# Mutating a minibinder against a UPF0149 family protein

The target is a UPF0149 family protein from Pseudomonadota.

Target sequence: MSAMATSYIVCSRALARARTELGAAECHGLLCGMLCGVEERAPQRWLEEVLGPPARVQKGKDDCRDELLRVLTETVRTLWSGRCNFAPLLPDDNAGLGVRSKALAAWCSGFLYGIGSAGDDVEARLSKNALEVLSDFSEVTRLRNDAKESKSSEADYSEIVEYMRAGVMLIFEELQGGPQPGDTVHRLH

Starting binder sequence: SEILEYFSQKLKALSEGEIDPAVIIYQIIKFARGMSPEEREEILDAAANNPDFPPTAVEYLRDFFAQ

A model of the two together, with the target as the first chain:
């Protein structure tokens, strides 16, 4: 079982045990969208959005919080690694195409919501190519009601996922700037 | 070093209940390339000695830096 498939299953089970309203794909999309902003507290807002305010302490949420911290760590690692190994958290190929397509749409919904929460000026800061990516993500969110969704080939699904990987990295670089050794001093102040 | 002072201030804010450990995890990874191996170890040791920083997060970060 691949590391990505294991990560999706573990996160999905943790979210279900905590009785969260978000599935793993939407939860991960939301994180990625929020991390595109400049707010240093974005990870804290993400946890509050997924788990609710800290005053809602329950046993299942402690285990879910630990899993969400693992997802956060891996996501930030891959976005900042420079190795282009970022991947959306999605069901593996053993899941039916319909299941994977619904998760894909949920991921895009989460991302659009998360990036929208980054500030009113997002569109003014993005290139035309990045705006096209956002528009394409919006189209993906609408596919689940399409009678033709069951006719999508495995190749079409894979192409959309690869487009999403590249698109997220493009948007992330434009809104945050790429990691640079010299940027530490300026960003810390 | 400015990185060490920055993270010392973040760990103090954590102890005072002003920020969440998720914020510190994010910043450590985000700025990891700008850290020497000695700075990375000092920051991780400080986090490990902070009772408000989750031990599981220290493990995730040590695994991250060991790769």
């Amino acid at each position: 079982m691949s590391a990505m498939a294991t990560s999706y299953i573990v996160c999905s089970r943790a979210l279900a045990r905590a009785r969260t309203e978000l599935g793993a794909a939407e939860c991960h999309g939301l994180l990625c969208g929020m991390l595109c902003g400049v707010e240093e507290r974005a990870p804290q807002r993400w946890l509050e959005e997924v788990l609710g305010p800290p005053a809602r302490v329950q046993k299942g949420k402690d285990d879910c919080r630990d899993e969400l911290l693992r997802v956060l760590t891996e996501t930030v690692r891959t976005l900042w690694s420079g190795r282009c190994n970022f991947a959306p958290l999605l069901p593996d190929d053993n899941a039916g195409l319909g299941v994977r397509s619904k998760a894909l749409a949920a991921w895009c919904s989460g991302f659009l919501y998360g990036i929208g929460s980054a500030g009113d000026d997002v569109e003014a800061r993005l290139s035309k190519n990045a705006l096209e990516v956002l528009s394409d993500f919006s189209e993906v969110t609408r596919l689940r009601n399409d009678a033709k969704e069951s006719k999508s080939s495995e190749a079409d699904y894979s192409e959309i996922v690869e487009y999403m990987r590249a698109g997220v990295m493009l948007i992330f670089e434009e809104l945050q700037g790429g990691p640079q050794p010299g940027d530490t001093v300026h960003r810390l102040h | 070093s400015e990185i060490l002072e920055y993270f010392s201030q973040k760990l103090k804010a954590l102890s005072e209940g002003e920020i969440d450990p998720a914020v510190i995890i994010y910043q450590i990874i985000k700025f990891a390339r700008g850290m020497s191996p000695e700075e990375r170890e000092e920051i991780l040791d400080a986090a490990a000695n902070n009772p408000d920083f989750p031990p599981t997060a220290v493990e995730y970060l040590r695994d991250f830096f060991a790769q």

Every structure here is computed, and every binding outcome is a prediction drawn from those structures, not a measurement.

## Mutant 1: Q9S

Q: Say we put Q9S into the binder. Is the prediction a gain, a loss, or no real change in binding?

A: No real change. Neither Gln9 nor Ser9, in the binder's first helix, makes steady contact with the target, which probably explains the indifference. The starting design remains the parent sequence.

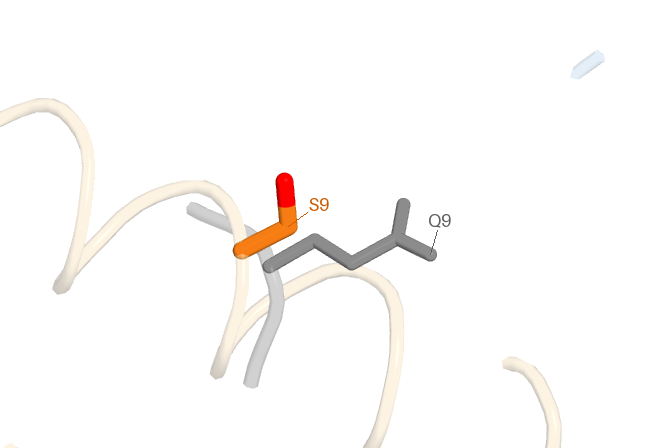
Q9S, with the old side chain gray and the new one orange; target residues, blue in these close-ups, are too distant to appear here. These views use one predicted model apiece and draw its polar contacts as dashes; the text counts only contacts that most of the models share.

## Mutant 2: K30Y

Q: Would K30Y strengthen the binder's predicted grip?

A: No, it weakens it greatly. Lys30, in helix 2, lies against target Trp80, near the like charge of Arg187. Tyrosine keeps the Trp80 contact, but elsewhere binder Glu2 leaves target Val185 and binder Tyr60 leaves Leu69. A rigid ring may fit here less easily than a flexible chain.

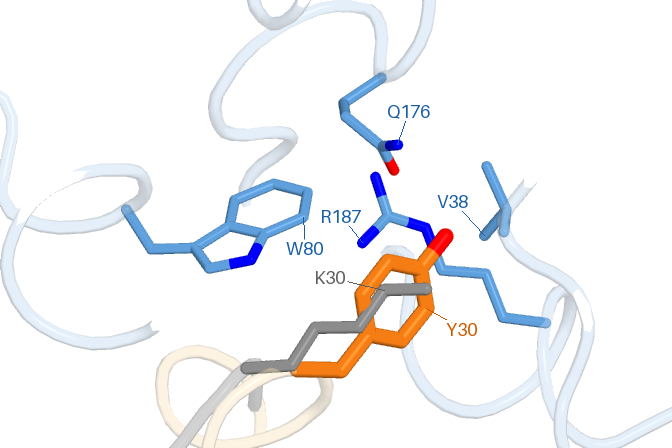
K30Y beside target Trp80, Gln176 and Arg187.

## Mutant 3: D20L

Q: True or false: compared with the parent sequence, D20L changes predicted binding very little.

A: False; it deteriorates sharply. Asp20, in the loop before helix 2, rests against target Gln44, hydrogen-bonds to it through the backbone, and forms a salt bridge with Arg65. The mutant has no reliable modelled placement on the target, suggesting that a greasy leucine cannot replace this polar anchor.

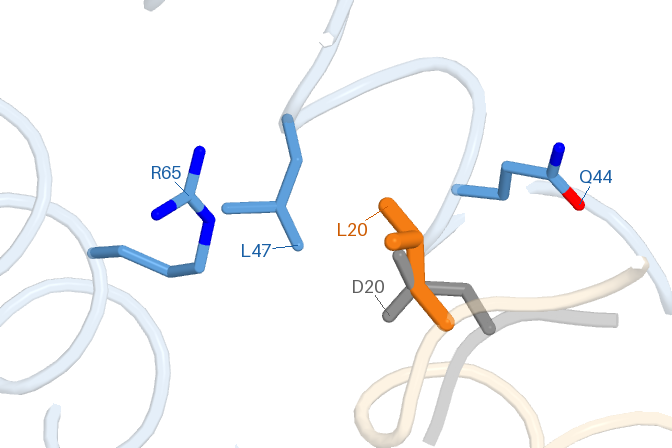
D20L with target Gln44, Leu47 and Arg65.

## Mutant 4: F31N

Q: How is predicted binding affected by F31N?

A: Positively. Phe31, in helix 2, leans on Arg187 and Leu188 in the target's tail. The smaller, polar Asn31 touches Val185 instead, which binder Glu2 no longer does. The ring is apparently dispensable, though these contacts don't explain the gain. F31N joins the parent sequence.

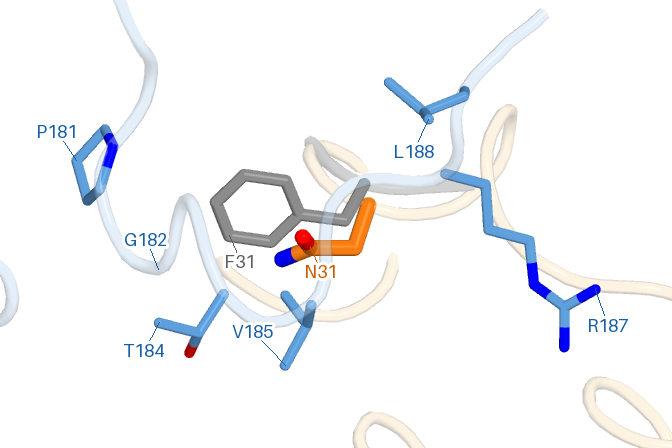
F31N near target Val185, Arg187 and Leu188.

## Mutant 5: Y60P

Q: Suppose we introduce Y60P. Should we expect a gain, a loss, or no real change?

A: A predicted loss. Tyr60, in helix 4, covers target Leu69 and Arg70 and hydrogen-bonds to the backbone of Asp66. Proline only grazes Thr73 and Arg77, while binder Ala22 loses target Pro43 and binder Thr56 loses its hydrogen bond to Asp66. Proline probably lacks the reach, and may also distort the helix.

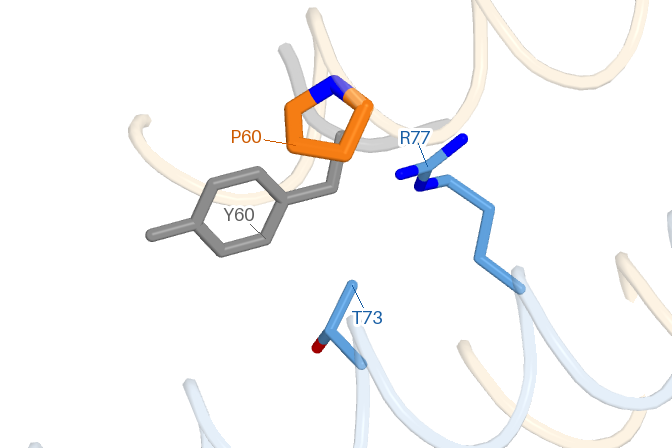
Y60P near target Thr73 and Arg77, with the old binder laid onto the new pose.

## Mutant 6: E18A, K30R, E39Q

Q: Would E18A, K30R and E39Q together tighten the modelled grip?

A: No, they loosen it. Binder Ala18 keeps the loop's backbone hydrogen bond to target Arg41, and binder position 39 has no steady contact either way. Arg30 stays on target Trp80 and adds a hydrogen bond to Gln176. However, the binder's Thr56 loses its bond to Asp66 and its Tyr60 slips off Leu69. No single mutation can be blamed.

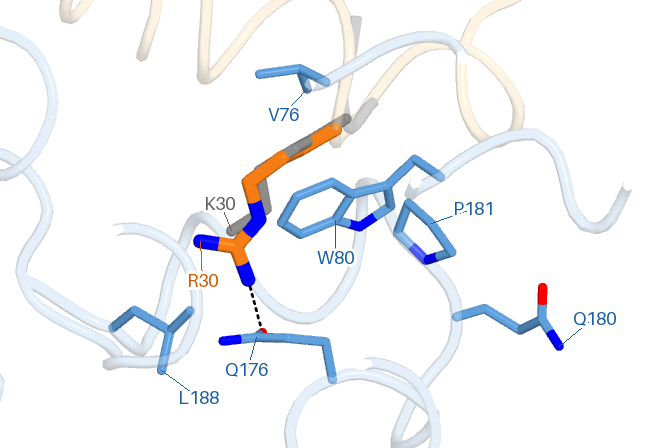
K30R with target Trp80, Gln176 and Gln180.

## Mutant 7: E18M, T56S, Q67I

Q: True or false: combining E18M, T56S and Q67I leaves predicted binding much as it was.

A: False; it gets worse. Met18 preserves the backbone bond to target Arg41. Thr56, in helix 4, nestles against target Asp66 and hydrogen-bonds to it, whereas serine hardly reaches it. Ile67 gives up glutamine's faint touch on target Arg77, and binder Ile25 and Pro54 both lose Leu69. Looser packing along this target helix is a plausible cause, though the mutations aren't separated.

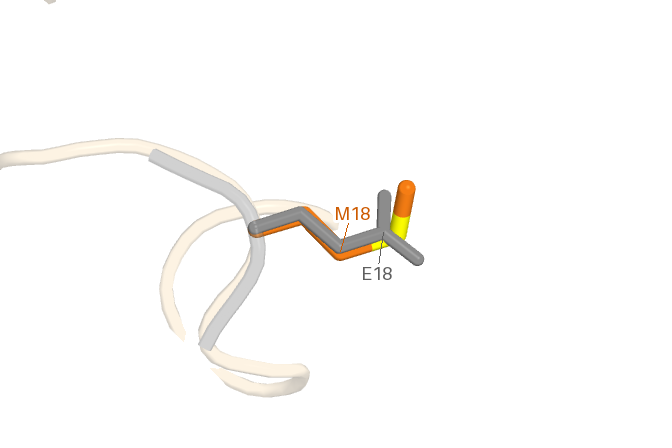
E18M, with no target residue near enough to draw.

## Mutant 8: A22S

Q: What does A22S do to predicted binding?

A: It improves it. Ala22, early in helix 2, sits against target Pro43, and serine holds that contact while adding a small hydroxyl. Elsewhere, binder Arg33 loses a hydrogen bond to the backbone of target Ser81, and binder Pro54 leaves Leu69, so the contacts offer no clear reason for the gain. A22S is carried forward.

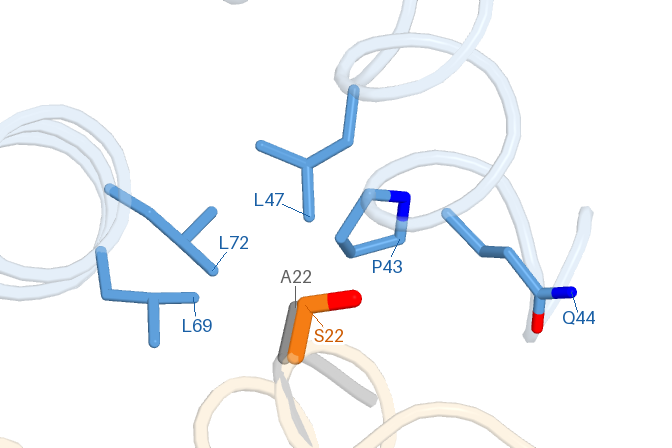
A22S among target Pro43, Gln44 and Leu47.

## Mutant 9: V23I

Q: Say we build in V23I. Gain, loss, or no real change in modelled binding?

A: Loss. Val23, in helix 2, fits against target Glu40 and Arg41. Isoleucine also reaches Gln44, but binder Ile19 loses Arg41 and binder Asp20 loses its backbone bond to Gln44. The extra carbon seems to nudge the neighbouring binder loop away.

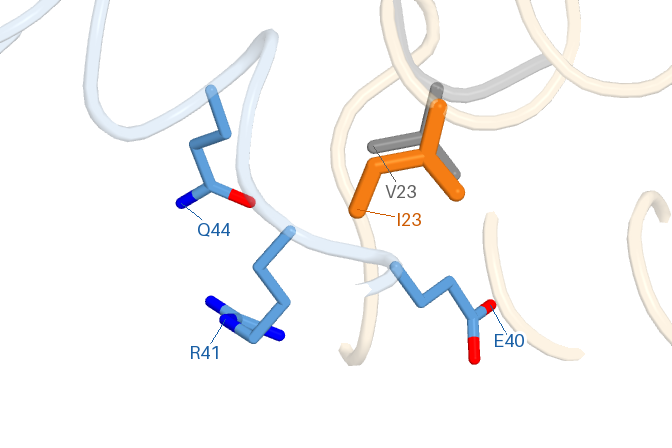
V23I with target Glu40, Arg41 and Gln44.

## Mutant 10: K10L, E18M, S22T

Q: Would K10L, E18M and S22T give a stronger predicted hold?

A: No, a far weaker one. Leu10 cannot make lysine's salt bridge to target Glu40, and Met18 loses the backbone bond to Arg41. Thr22 keeps target Pro43, adding Leu72 and a hydrogen bond to Gln44's backbone.

The whole binder shifts: its Tyr26 and Gln27 pick up target Glu40, while its Ile19, Asp20 and Val23 lose contacts with Arg41, Gln44 and Glu40, respectively. The new contacts apparently don't compensate, but which mutation drives the shift is unclear.

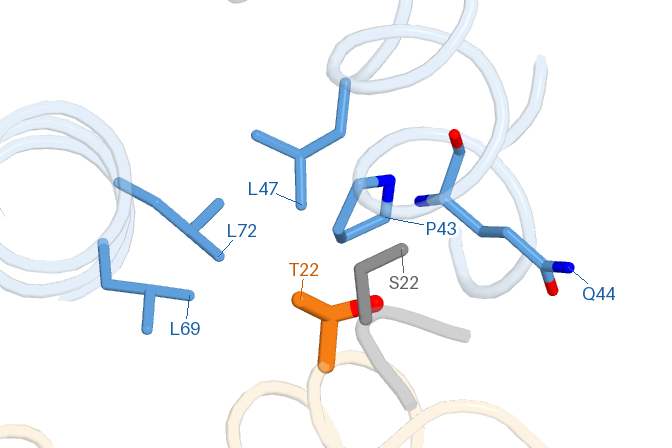
S22T with target Pro43, Gln44 and Leu72.

## Mutant 11: Y6Q

Q: True or false: Y6Q makes little difference to predicted binding.

A: False; it improves. Tyr6, in helix 1, only brushes target Glu40, and glutamine has no steady contact. Glutamine suits an exposed helix, but the contacts don't account for the benefit. Y6Q enters the parent sequence.

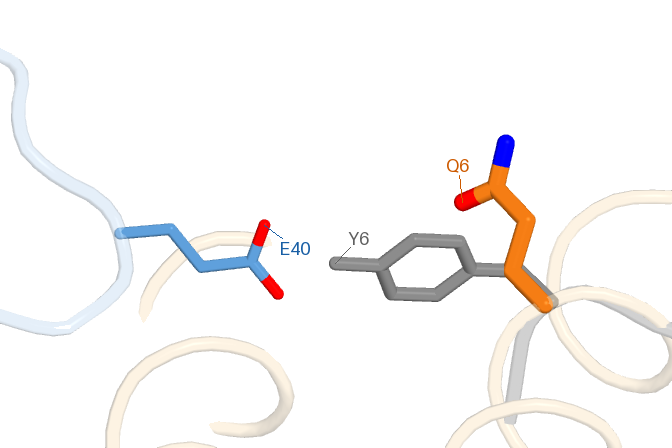
Y6Q near target Glu40.

## Mutant 12: K10R

Q: How is modelled binding affected by K10R?

A: It isn't, really. Lysine and arginine both form a salt bridge from helix 1 to target Glu40, so either long, positive side chain seems to serve. The parent sequence keeps Lys10.

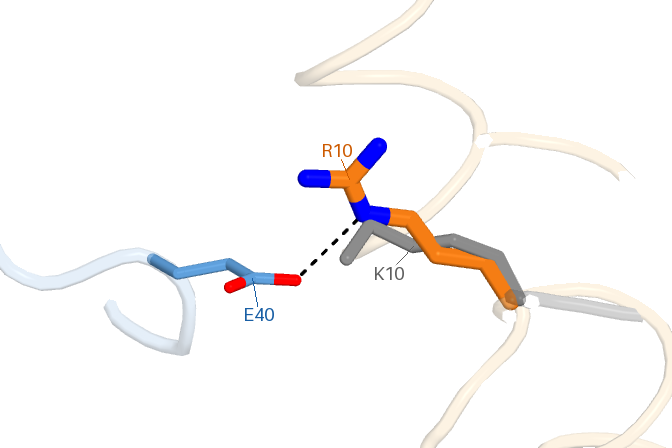
K10R beside target Glu40.

## Mutant 13: I29V, R33D, T56A

Q: Say we make I29V, R33D and T56A together. Predicted gain, loss, or no real change?

A: No real change. In helix 2, Val29 keeps target Val76 and trades Thr73 for Arg77, while Asp33 drops arginine's hydrogen bond to the backbone of Ser81. Ala56 still touches target Asp66 without hydrogen-bonding, and binder Tyr60 loses Thr73. Those hydrogen bonds look dispensable, unless the mutations offset one another. None is kept from this mutant.

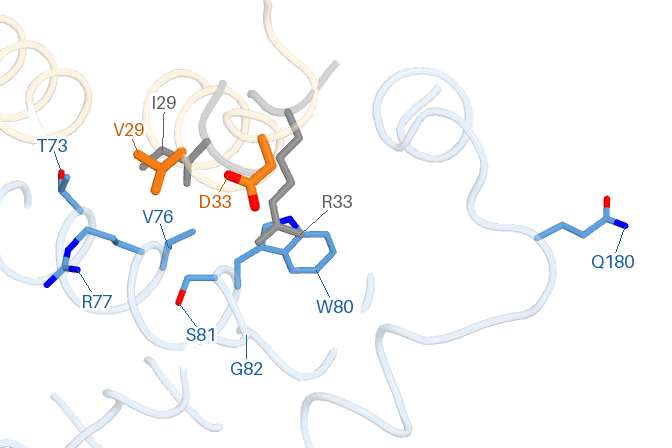
I29V and R33D with target Val76, Arg77 and Ser81.

## Mutant 14: Y26W

Q: Would Y26W firm up the computed grip?

A: No, it weakens it severely. Tyr26, midway along helix 2, occupies a hydrophobic patch formed by target Leu35, Pro43 and Val76. Tryptophan touches the same residues, so the contacts alone give no explanation; its double ring may be too bulky to seat well.

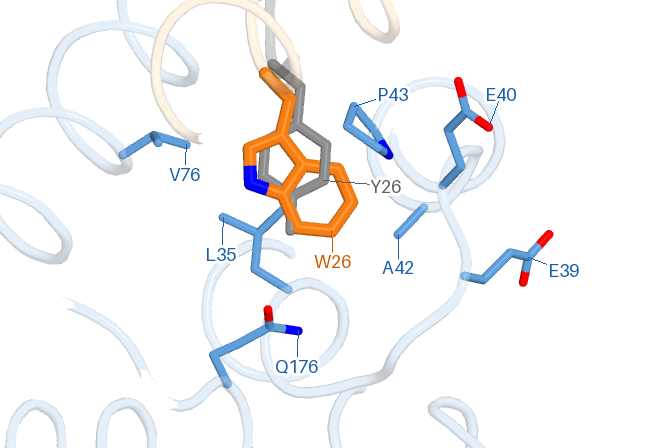
Y26W among target Leu35, Pro43 and Val76.

## Mutant 15: V23A

Q: True or false: V23A hardly alters predicted binding.

A: False; it falls steeply. With alanine replacing the valine against target Glu40 and Arg41, the binder finds no convincing modelled position. Since isoleucine also does worse, this spot seems to need a close match in size.

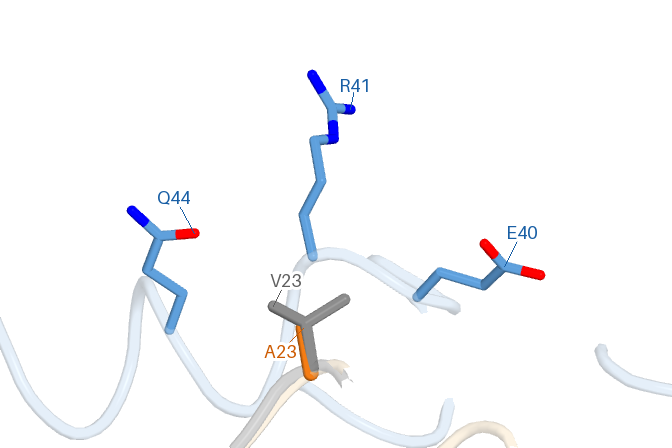
V23A near target Glu40, Arg41 and Gln44.

## Mutant 16: K30Y

Q: How does K30Y affect predicted binding now that the parent sequence carries F31N, A22S and Y6Q?

A: Very negatively, again. Tyrosine touches target Trp80 just as lysine does, so the contacts leave the drop unexplained. Its recurrence suggests a problem with tyrosine here, whether the ring's shape or the missing charge.

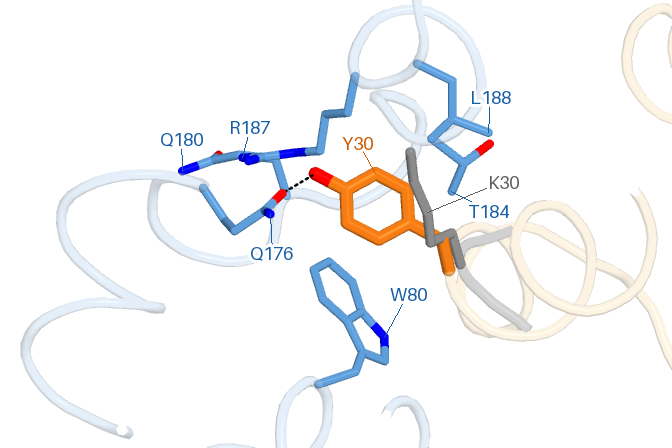
K30Y with target Trp80, Gln176 and Arg187.

## Mutant 17: Y26F, I29V, Y60L

Q: Suppose we combine Y26F, I29V and Y60L. Gain, loss, or no real change in predicted binding?

A: Gain. Phe26 keeps target Leu35, Pro43 and Val76 and adds Trp80. Val29 again holds Val76 and swaps Thr73 for Arg77. Leu60 gives up tyrosine's hydrogen bond to the Asp66 backbone but retains Leu69, Arg70 and Thr73, and binder Phe64 gains Thr73. Trimmer hydrophobic side chains may let the helices settle more snugly, though the credit belongs to the set. All three are kept.

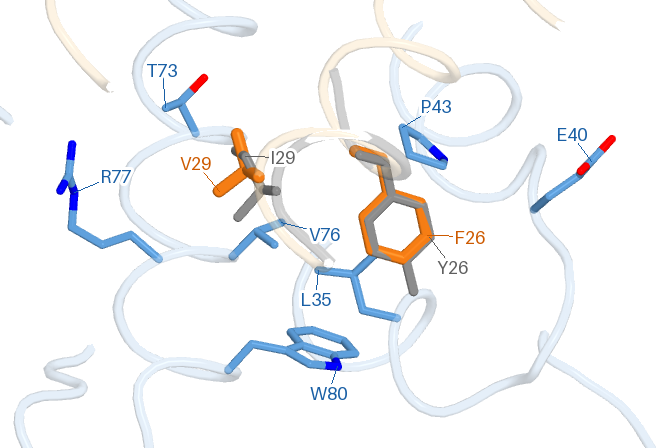
Y26F and I29V with target Leu35, Pro43, Val76, Arg77 and Trp80.

## What this target wants

The best design carries Y6Q, A22S, Y26F, I29V, F31N and Y60L. It has a confidently modelled interface and far better predicted binding than the starting design.

Final binder sequence: SEILEQFSQKLKALSEGEIDPSVIIFQIVKNARGMSPEEREEILDAAANNPDFPPTAVELLRDFFAQ

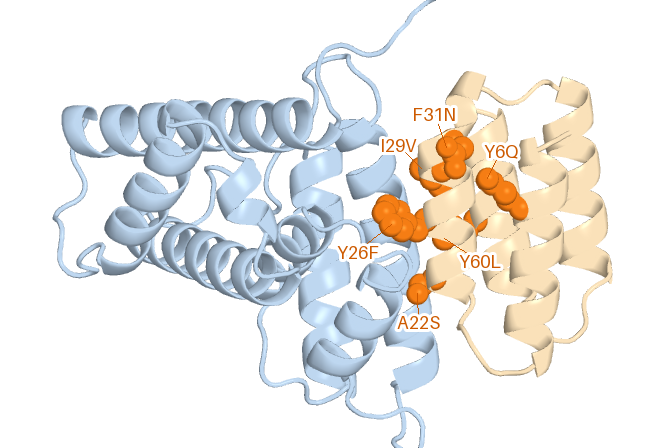
The final complex, target pale blue and binder pale orange, with mutated side chains as orange spheres.

The predictions favor a core of moderately sized hydrophobic side chains. Binder Phe26 takes a single ring to target Leu35, Pro43, Val76 and Trp80, while binder Ile25, Val29, Leu60 and Phe64 cover the target helix from Leu69 to Arg77.

Beside that core, they favor valine at binder position 23 against target Arg41, and a small serine at 22, which in the final model hydrogen-bonds to Gln44's backbone. They also favor keeping binder Asp20 by target Gln44, the backbone at 18 bonded to Arg41, lysine or arginine at 10 for Glu40, and lysine at 30 on Trp80. Binder positions 6 and 31 do better with polar amides than with their original rings.

The predictions argue against leucine at binder position 20, alanine or isoleucine at 23, tryptophan at 26, tyrosine at 30 and proline at 60. Here they tend to reward a close fit over added bulk.